An isoleucine set between a glycine and a proline was the most distinctive residue of the site on the target, a Trm112 family protein from a Gammaproteobacteria bacterium. Side chains from several parts of a 94-residue helical minibinder converged on it. All structures and binding effects described here were computed, and experiments might show otherwise.

Target sequence: MDKKILKLLICPHSGEKLFLMNEDSLEEINHEIKAGKVKSLSGVIEEEGLQQILCNKSKTYFYPVKNGIPLLDKTKAINIRKEK

Starting binder sequence: SISKEDARKLIILAQNYKVMKKSGYQSPEARDELYELADEIFEKYDDDELIEYVEKTMEELGLSGDEEEELSFKNALIQLKEDVKDWKAEKRRQ

Here is the predicted structure of the unmutated complex.
């Protein structure tokens, strides 16, 4: 993703700047995605691992990047929850 | 026709523009930078078919949503093109 464009991306929910998740964090989330534990806020289950995910600094909102394009829509954010 | 890379960039810019307009969470500096980046693409492809090609590219990439999402994106892209034009005209007057 172009760095000039990446710097402009803002969160649809909070208005905060978005950042690419690092590889270690992405790998952890992808493990849960492949286990069928992750879905969008609209209820669509993510079944395949993602190559990139954008998040805000506090890591409360997460947006998948698909085919090089971030899904910047409130309902397409993915629900990442800690397991009990 | 527009390159796939420029189409991807314009799709991303239009999505972020839509977020900026709905949320109000942007600085004038960020807005102007978005306009400059979008204009670089608009000037390369001053073609009446640009918007239609971008929408076709979204379909080919599997990024099209339902009819409401497609219309919302199309309107955002049209508005972005118009606002960039107005922004450039205002700059020339100053």
């Amino acid at each position: 993703m172009d760095k000039k464009i990446l710097k402009l991306l803002i969160c649809p929910h909070s208005g905060e700047k978005l950042f690419l998740m690092n590889e270690d964090s992405l790998e952890e989330i992808n493990h849960e995605i492949k286990a069928g534990k992750v879905k969008s806020l609209s209820g669509v289950i993510e079944e395949e691992g993602l190559q990139q995910i954008l998040c805000n600094k506090s890591k409360t909102y997460f947006y998948p990047v698909k085919n090089g394009i971030p899904l910047l829509d409130k309902t397409k954010a993915i629900n990442i929850r800690k397991e009990k | 026709s527009i390159s796939k890379e420029d189409a991807r960039k314009l799709i991303i810019l239009a999505q972020n523009y839509k977020v900026m307009k709905k949320s109000g969470y942007q600085s004038p500096e960020a807005r102007d930078e978005l306009y400059e980046l979008a204009d670089e693409i608009f000037e390369k492809y001053d073609d009446d078919e640009l918007i239609e090609y971008v929408e076709k590219t979204m379909e080919e990439l599997g990024l099209s949503g339902d009819e409401e999402e497609e219309l919302s994106f199309k309107n955002a892209l049209i508005q972005l093109k118009e606002d960039v034009k107005d922004w450039k005209a205002e700059k020339r007057r100053q």

The binder's first helix lay across this residue, target Ile69, and reached target Ile5 and the loop around target Ile10. Each step made substitutions in the working design, the best binder up to that point, and was compared with it. Residues belong to the binder unless labelled as the target's.

## Step 1

Ile12Gly + Ser23Met, both in helix 1, ranked far lower. Ile12 had rested against target Ile5, Ile69 and Pro70, while Ser23 only grazed target Ile10. The variant could not be placed reliably on the target, so its contacts were unknown. Glycine removes a hydrophobic side chain and destabilizes helices, making it the likelier cause.

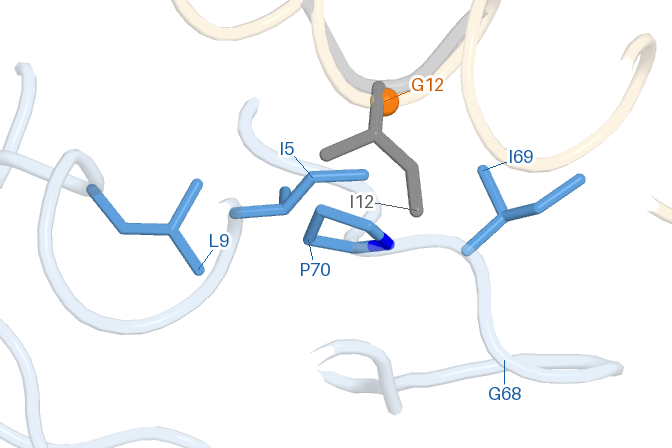
Ile12Gly is shown near target Ile5, Ile69 and Pro70, with the old side chain gray, the new one orange and target residues blue. Here and below, any dashes link polar atoms that lie close in one sampled model; the text counts only contacts that most of the models share.

## Step 2

Arg8Lys + Leu34Met was predicted to strengthen binding and became the working design. In helix 1, Lys8 kept arginine's contact with target Ile69 but lacked its hydrogen bond to the target Asn67 backbone, although later models showed that bond. In helix 2, Met34 skimmed target Leu8 as leucine had. A new hydrogen bond from Gln26 to the target Leu8 backbone may have helped, but neither substitution clearly explained the gain.

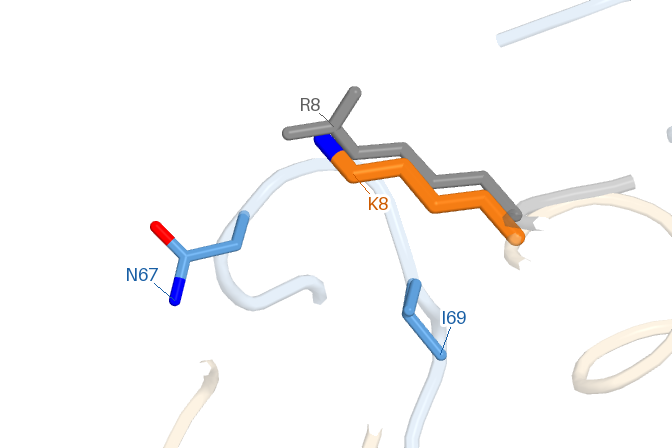
Arg8Lys is shown with target Asn67 and Ile69.

## Step 3

Lys9Thr + Tyr25Arg + Ala30Glu ranked higher, and all three were carried forward. Thr9 in helix 1 stayed against target Ile5 but gave up a salt bridge to target Asp2. The loop residue Arg25 retained tyrosine's contact with target Gly15, though not with target Ser14. In helix 2, Glu30 leaned on target Leu8, which alanine had hardly reached, and formed a salt bridge with target Lys17. That pairing plausibly outweighed the losses, which included the Leu13 contact with target Ile5 and the Glu33 contact with target Leu8.

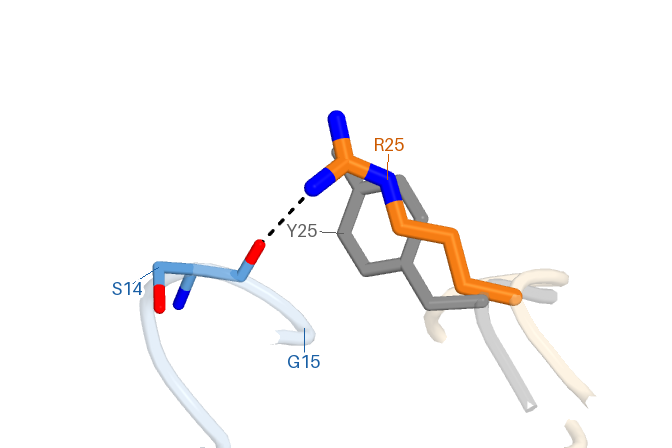
Tyr25Arg is shown with target Ser14 and Gly15.

## Step 4

Ser27Thr + Leu63Ile, both in loops, left the ranking essentially unchanged and was not kept. Position 27 had no lasting target contact with either residue. Ile63 preserved leucine's packing against target Ile69 and also reached target Leu71, suggesting that either hydrophobic isomer suited this spot.

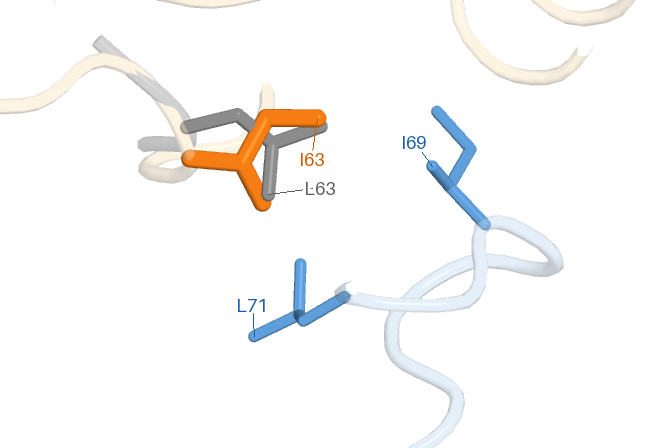
Leu63Ile is shown with target Ile69 and Leu71.

## Step 5

Ile12Arg + Glu33Phe + Leu37Ala was predicted to weaken binding greatly. Arg12 reached target Met1 and hydrogen-bonded to the target Gly68 backbone, but it lost target Pro70 and put a charge between target Ile5 and Ile69. In helix 2, Phe33 traded a salt bridge with target Lys7 for packing against target Lys4, Ile5 and Leu8, while Ala37 lost leucine's contact with target Lys4. The charge in a hydrophobic patch was one plausible cause among several.

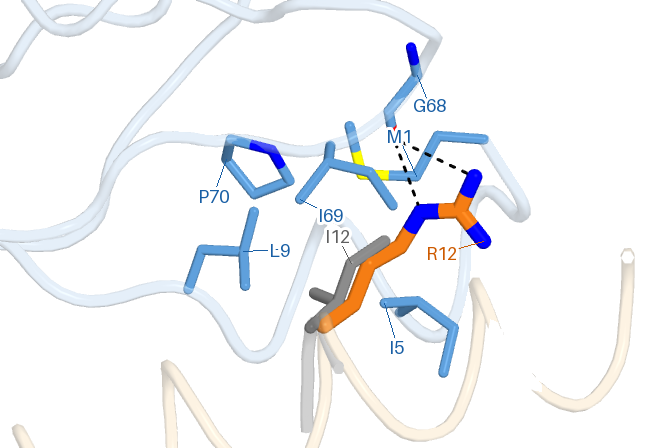
Ile12Arg is shown with target Met1, Ile5, Gly68, Ile69 and Pro70.

## Step 6

The ranking fell with Lys8Gly + Met20Ile + Leu63Ala. Gly8 lost the hydrogen bond to the target Asn67 backbone and most of the contact with target Ile69, which Ala63 also left. Position 20 in helix 1 remained at the fringe of target Ile10. Uncovering target Ile69 probably accounted for the decline, even though Leu61 moved against it.

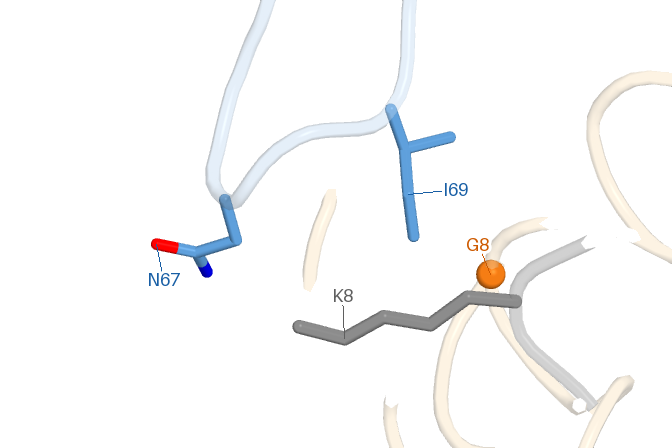
Lys8Gly is shown with target Asn67 and Ile69.

## Step 7

Met20Tyr + Gln26Met + Leu63Ile ranked level with the working design, which was retained. Tyr20, like methionine, only brushed target Ile10. The loop residue Gln26 had no persistent contact in the working design, whereas Met26 lay against target Leu8 and Ile10. Ile63 again added target Leu71. The extra hydrophobic contact brought no evident benefit.

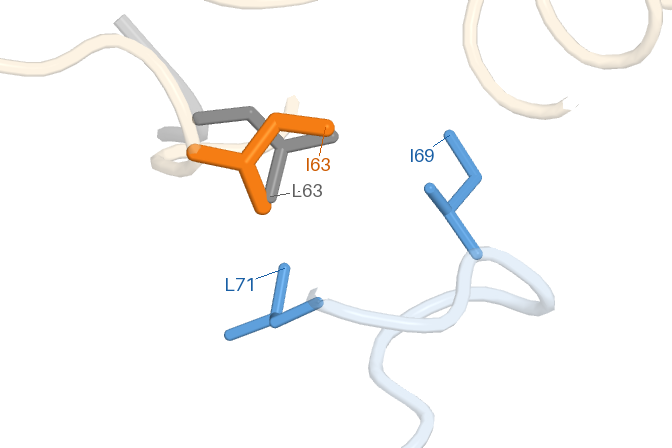
Leu63Ile is shown beside target Ile69 and Leu71.

## Step 8

With Ser3Thr + Gln26Met + Leu63Ile, predicted binding hardly moved, and nothing was adopted. Position 3, near the binder's N-terminus, made no regular target contact before or after. Met26 reached target Leu8 and Ile63 spanned target Ile69 and Leu71, repeating much of the previous step.

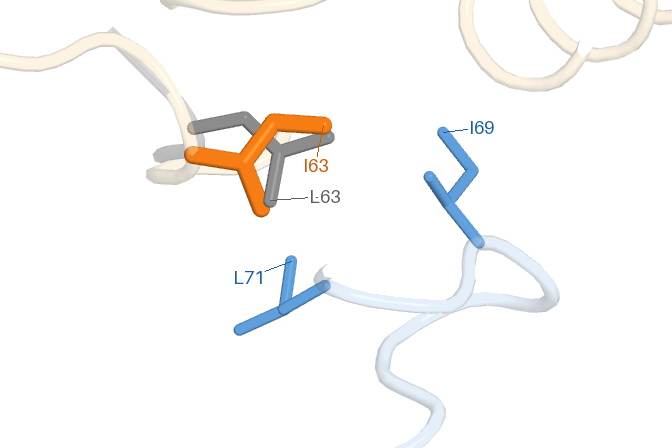
Target Ile69 and Leu71 are drawn around Leu63Ile.

## Step 9

Lys18Ile + Gln26Met also ranked about the same and was set aside. Neither lysine nor isoleucine at position 18 in helix 1 engaged the target. The contact between Met26 and target Leu8 was therefore the only interface change, and it appeared to be worth little.

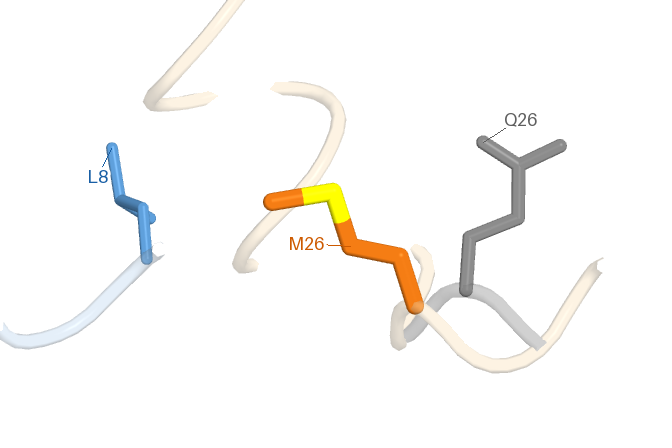
Gln26Met is shown with target Leu8.

## Step 10

Met20Tyr + Ser23Gly + Leu61Glu made no appreciable difference to the ranking and was dropped. Tyr20 stayed marginal, and position 23 remained out of steady contact. In helix 3, Leu61 had lain against target Asn67 and hydrogen-bonded to it through the binder backbone. Glu61 likewise touched and hydrogen-bonded to that residue, and it added target Ile69. This polar edge of the site seemed able to accommodate a charge.

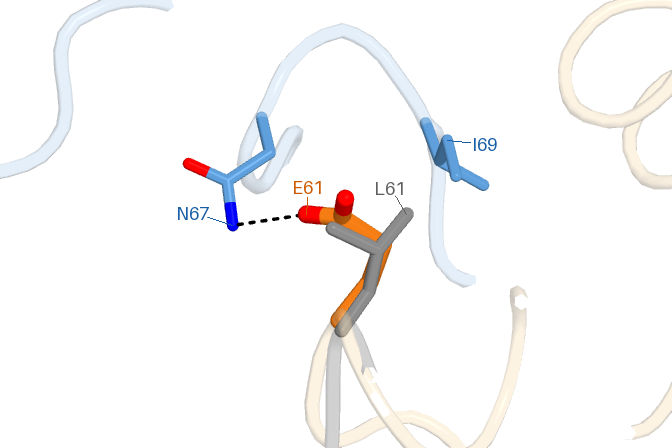
Leu61Glu is shown with target Asn67 and Ile69.

## Step 11

A large drop in rank followed Asn16Pro + Glu33Phe + Leu63Lys. Asn16 in helix 1 had hydrogen-bonded to the backbone of target Leu8 and Ile10 and rested against target Leu9. Pro16 touched only target Leu72, and proline also tends to distort a helix. Thr9 and Ile12 both lost target Ile5, consistent with such distortion. Phe33 again forfeited the salt bridge to target Lys7 and Lys63 left target Ile69, so the damage could not be assigned to one position.

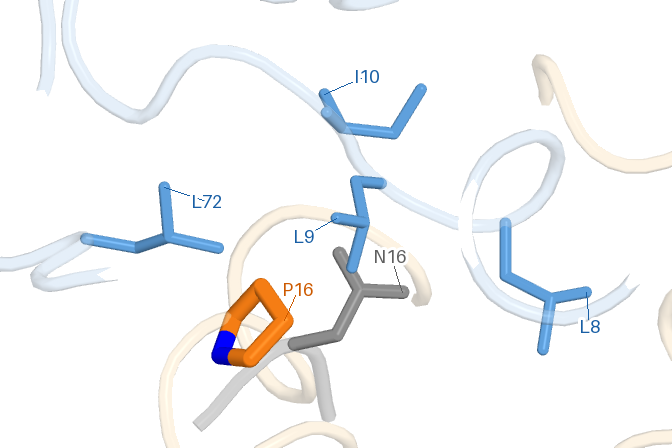
Asn16Pro is shown with target Leu8, Leu9, Ile10 and Leu72.

## Step 12

Gln26Met + Leu61Glu was neutral for predicted binding and was not carried forward. Met26 once more met target Leu8. Glu61 hydrogen-bonded to target Asn67, with its packing shifted from that residue to target Ile69. Both positions again appeared permissive.

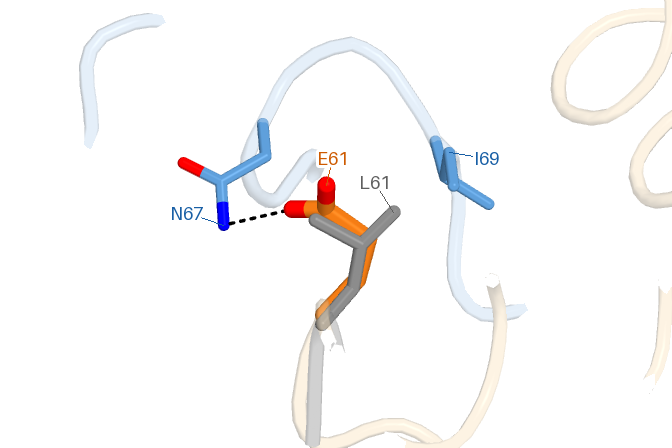
Leu61Glu is shown beside target Asn67 and Ile69.

## Step 13

Gln15Leu + Arg25Lys + Gly62Lys ranked alongside the working design without replacing it. In helix 1, Leu15 kept glutamine's packing against target Leu72 but could not reproduce its hydrogen bonds to the backbone of target Pro70 and Leu72. Lys25 stayed against target Gly15 and gained a hydrogen bond to the target Ser14 backbone, while loop position 62 remained uninvolved. Either the Gln15 bonds were dispensable or their loss was offset.

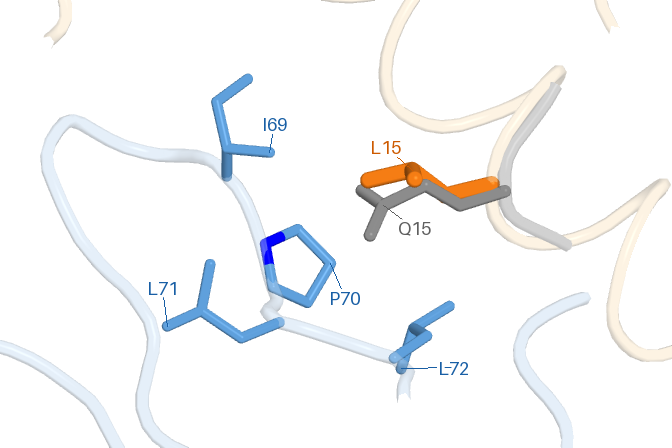
Gln15Leu is shown with target Ile69, Pro70, Leu71 and Leu72.

## Step 14

Ile11Thr + Met34Val + Leu63Gln was predicted to weaken binding sharply. Thr11 in helix 1 still touched target Ile69, but with a smaller, more polar side chain. Gln63 left that residue and only grazed target Lys76, while Val34 sat closer to target Leu8. Gln15 also lost its hold on target Pro70 and Leu72. Poorer hydrophobic cover of target Ile69 may have unsettled this whole side of the interface.

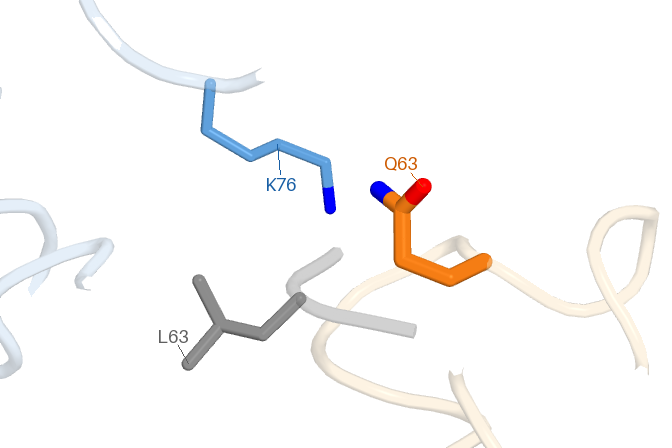
Leu63Gln is shown with target Lys76, with the old binder laid onto the new pose.

## Step 15

Ile12Met + Arg25Gly + Glu30Arg ranked much lower. Met12 touched the same target residues as isoleucine, namely Ile5, Ile69 and Pro70, although its flexible chain may have fitted less well. Gly25 lost target Gly15. Arg30 stayed against target Leu8 but broke the salt bridge to target Lys17. Bringing a positive charge near that lysine probably contributed to the decline.

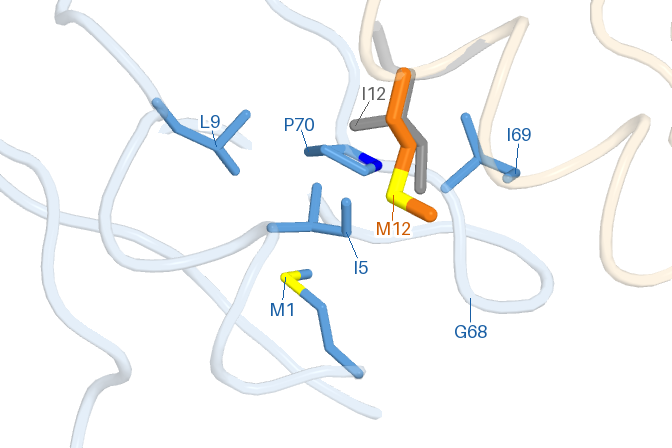
Ile12Met is shown with target Ile5, Ile69 and Pro70.

## Step 16

No meaningful shift in rank came from Arg25Lys + Asp48Glu, and neither was kept. Lys25 lay against target Gly15 as arginine had, and position 48 in helix 3 made no lasting target contact. Both substitutions preserved charge and left the interface much as it was.

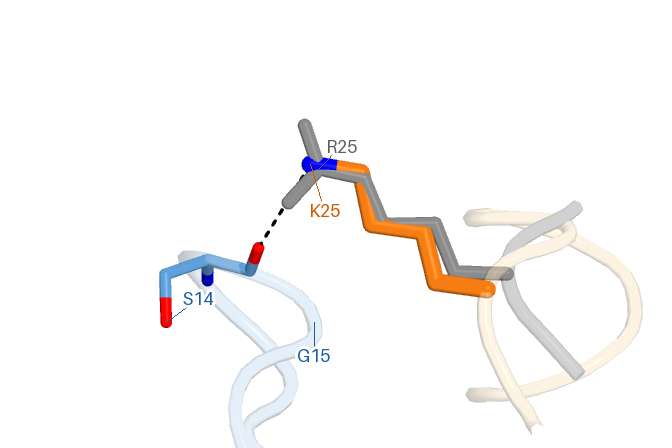
Arg25Lys is shown with target Ser14 and Gly15.

## Step 17

Arg25Ser + Glu69Gln left predicted binding roughly where it stood, so the working design remained. The shorter Ser25 scarcely reached target Gly15. In helix 4, Gln69 removed a negative charge that had sat close to target Asp73. Either both effects were small, or relief of that repulsion balanced the lost packing.

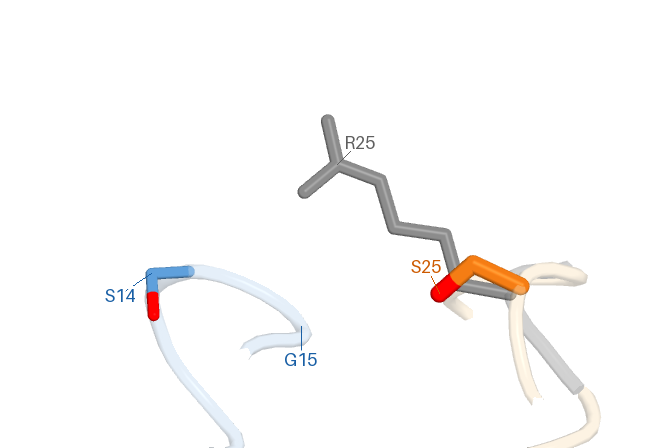
Arg25Ser is shown with target Ser14 and Gly15.

## Step 18

Thr9Val + Glu30Trp ranked lower. Val9, similar in shape to threonine, maintained the contact with target Ile5. Trp30 kept target Leu8 and added target Ile10 but could not pair with target Lys17, and Arg25 slipped off target Gly15. The added bulk apparently did not compensate for the lost salt bridge.

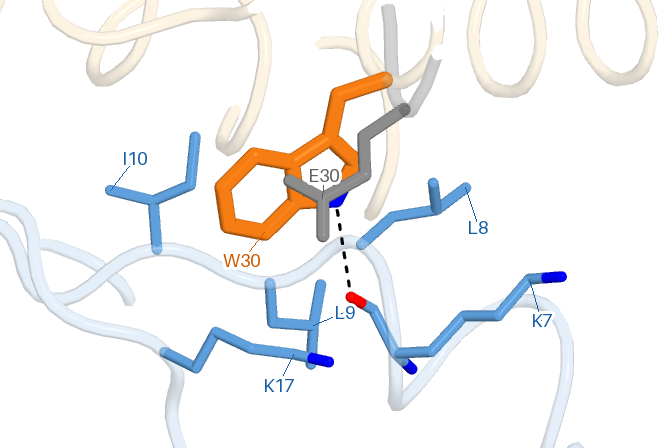
Glu30Trp is shown with target Leu8, Ile10 and Lys17.

## Step 19

Predicted binding weakened markedly with Ile12Met + Gln15Ala + Met34Pro. Met12 again kept isoleucine's partners, while Ala15 lost the hydrogen bonds to the target backbone and most of the contact with target Leu72. Pro34 touched target Leu8, but nearby Glu30 lost both that residue and target Lys17. Disruption of helix 2 by proline was a plausible contributor.

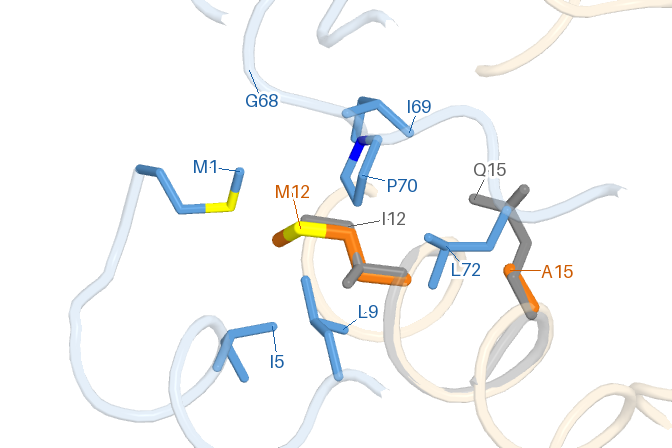
Ile12Met + Gln15Ala is shown with target Ile5, Ile69, Pro70 and Leu72.

## The final design and what the target favored

The best design was the one reached in step 3, carrying Arg8Lys + Lys9Thr + Tyr25Arg + Ala30Glu + Leu34Met. It ranked higher than the starting binder, and its interface was predicted with confidence.

Final binder sequence: SISKEDAKTLIILAQNYKVMKKSGRQSPEERDEMYELADEIFEKYDDDELIEYVEKTMEELGLSGDEEEELSFKNALIQLKEDVKDWKAEKRRQ

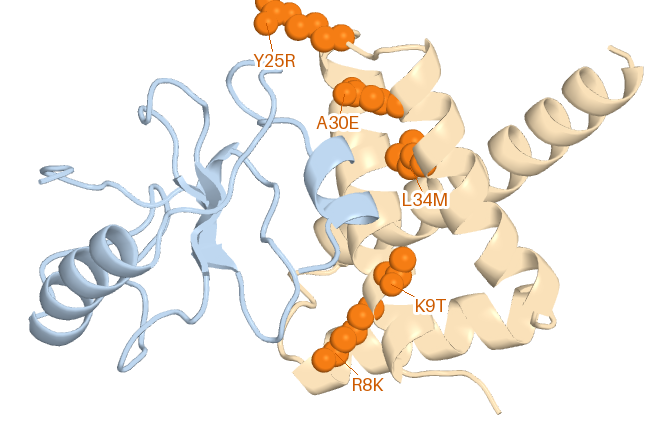
The final complex is shown with the target pale blue, the binder pale orange and the side chains that differ from the start as orange spheres.

Because substitutions were always made in groups, preferences at single positions were inferred. The predictions favored hydrophobic cover of target Ile69, supplied by Ile11, Ile12, the long side chain of Lys8 and either leucine or isoleucine at position 63. Ile12 also bridged to target Ile5 and Pro70, and every variant that replaced it ranked far lower.

Around this core, the favored designs kept Asn16 bonded to the backbone of target Leu8 and Ile10, with Val19 against target Ile10 and Pro12. They had glutamine or leucine at position 15 against target Leu72, and acidic residues at positions 30 and 33 facing target Lys17 and Lys7. Positions 20, 25, 26 and 61 tolerated variation, but extra contacts there brought no predicted gain.

The changes to avoid, according to the predictions, were small or polar replacements at positions 11, 12 and 63, glycine at position 8, proline within the two main binding helices, and loss of the negative charges facing the target's lysines.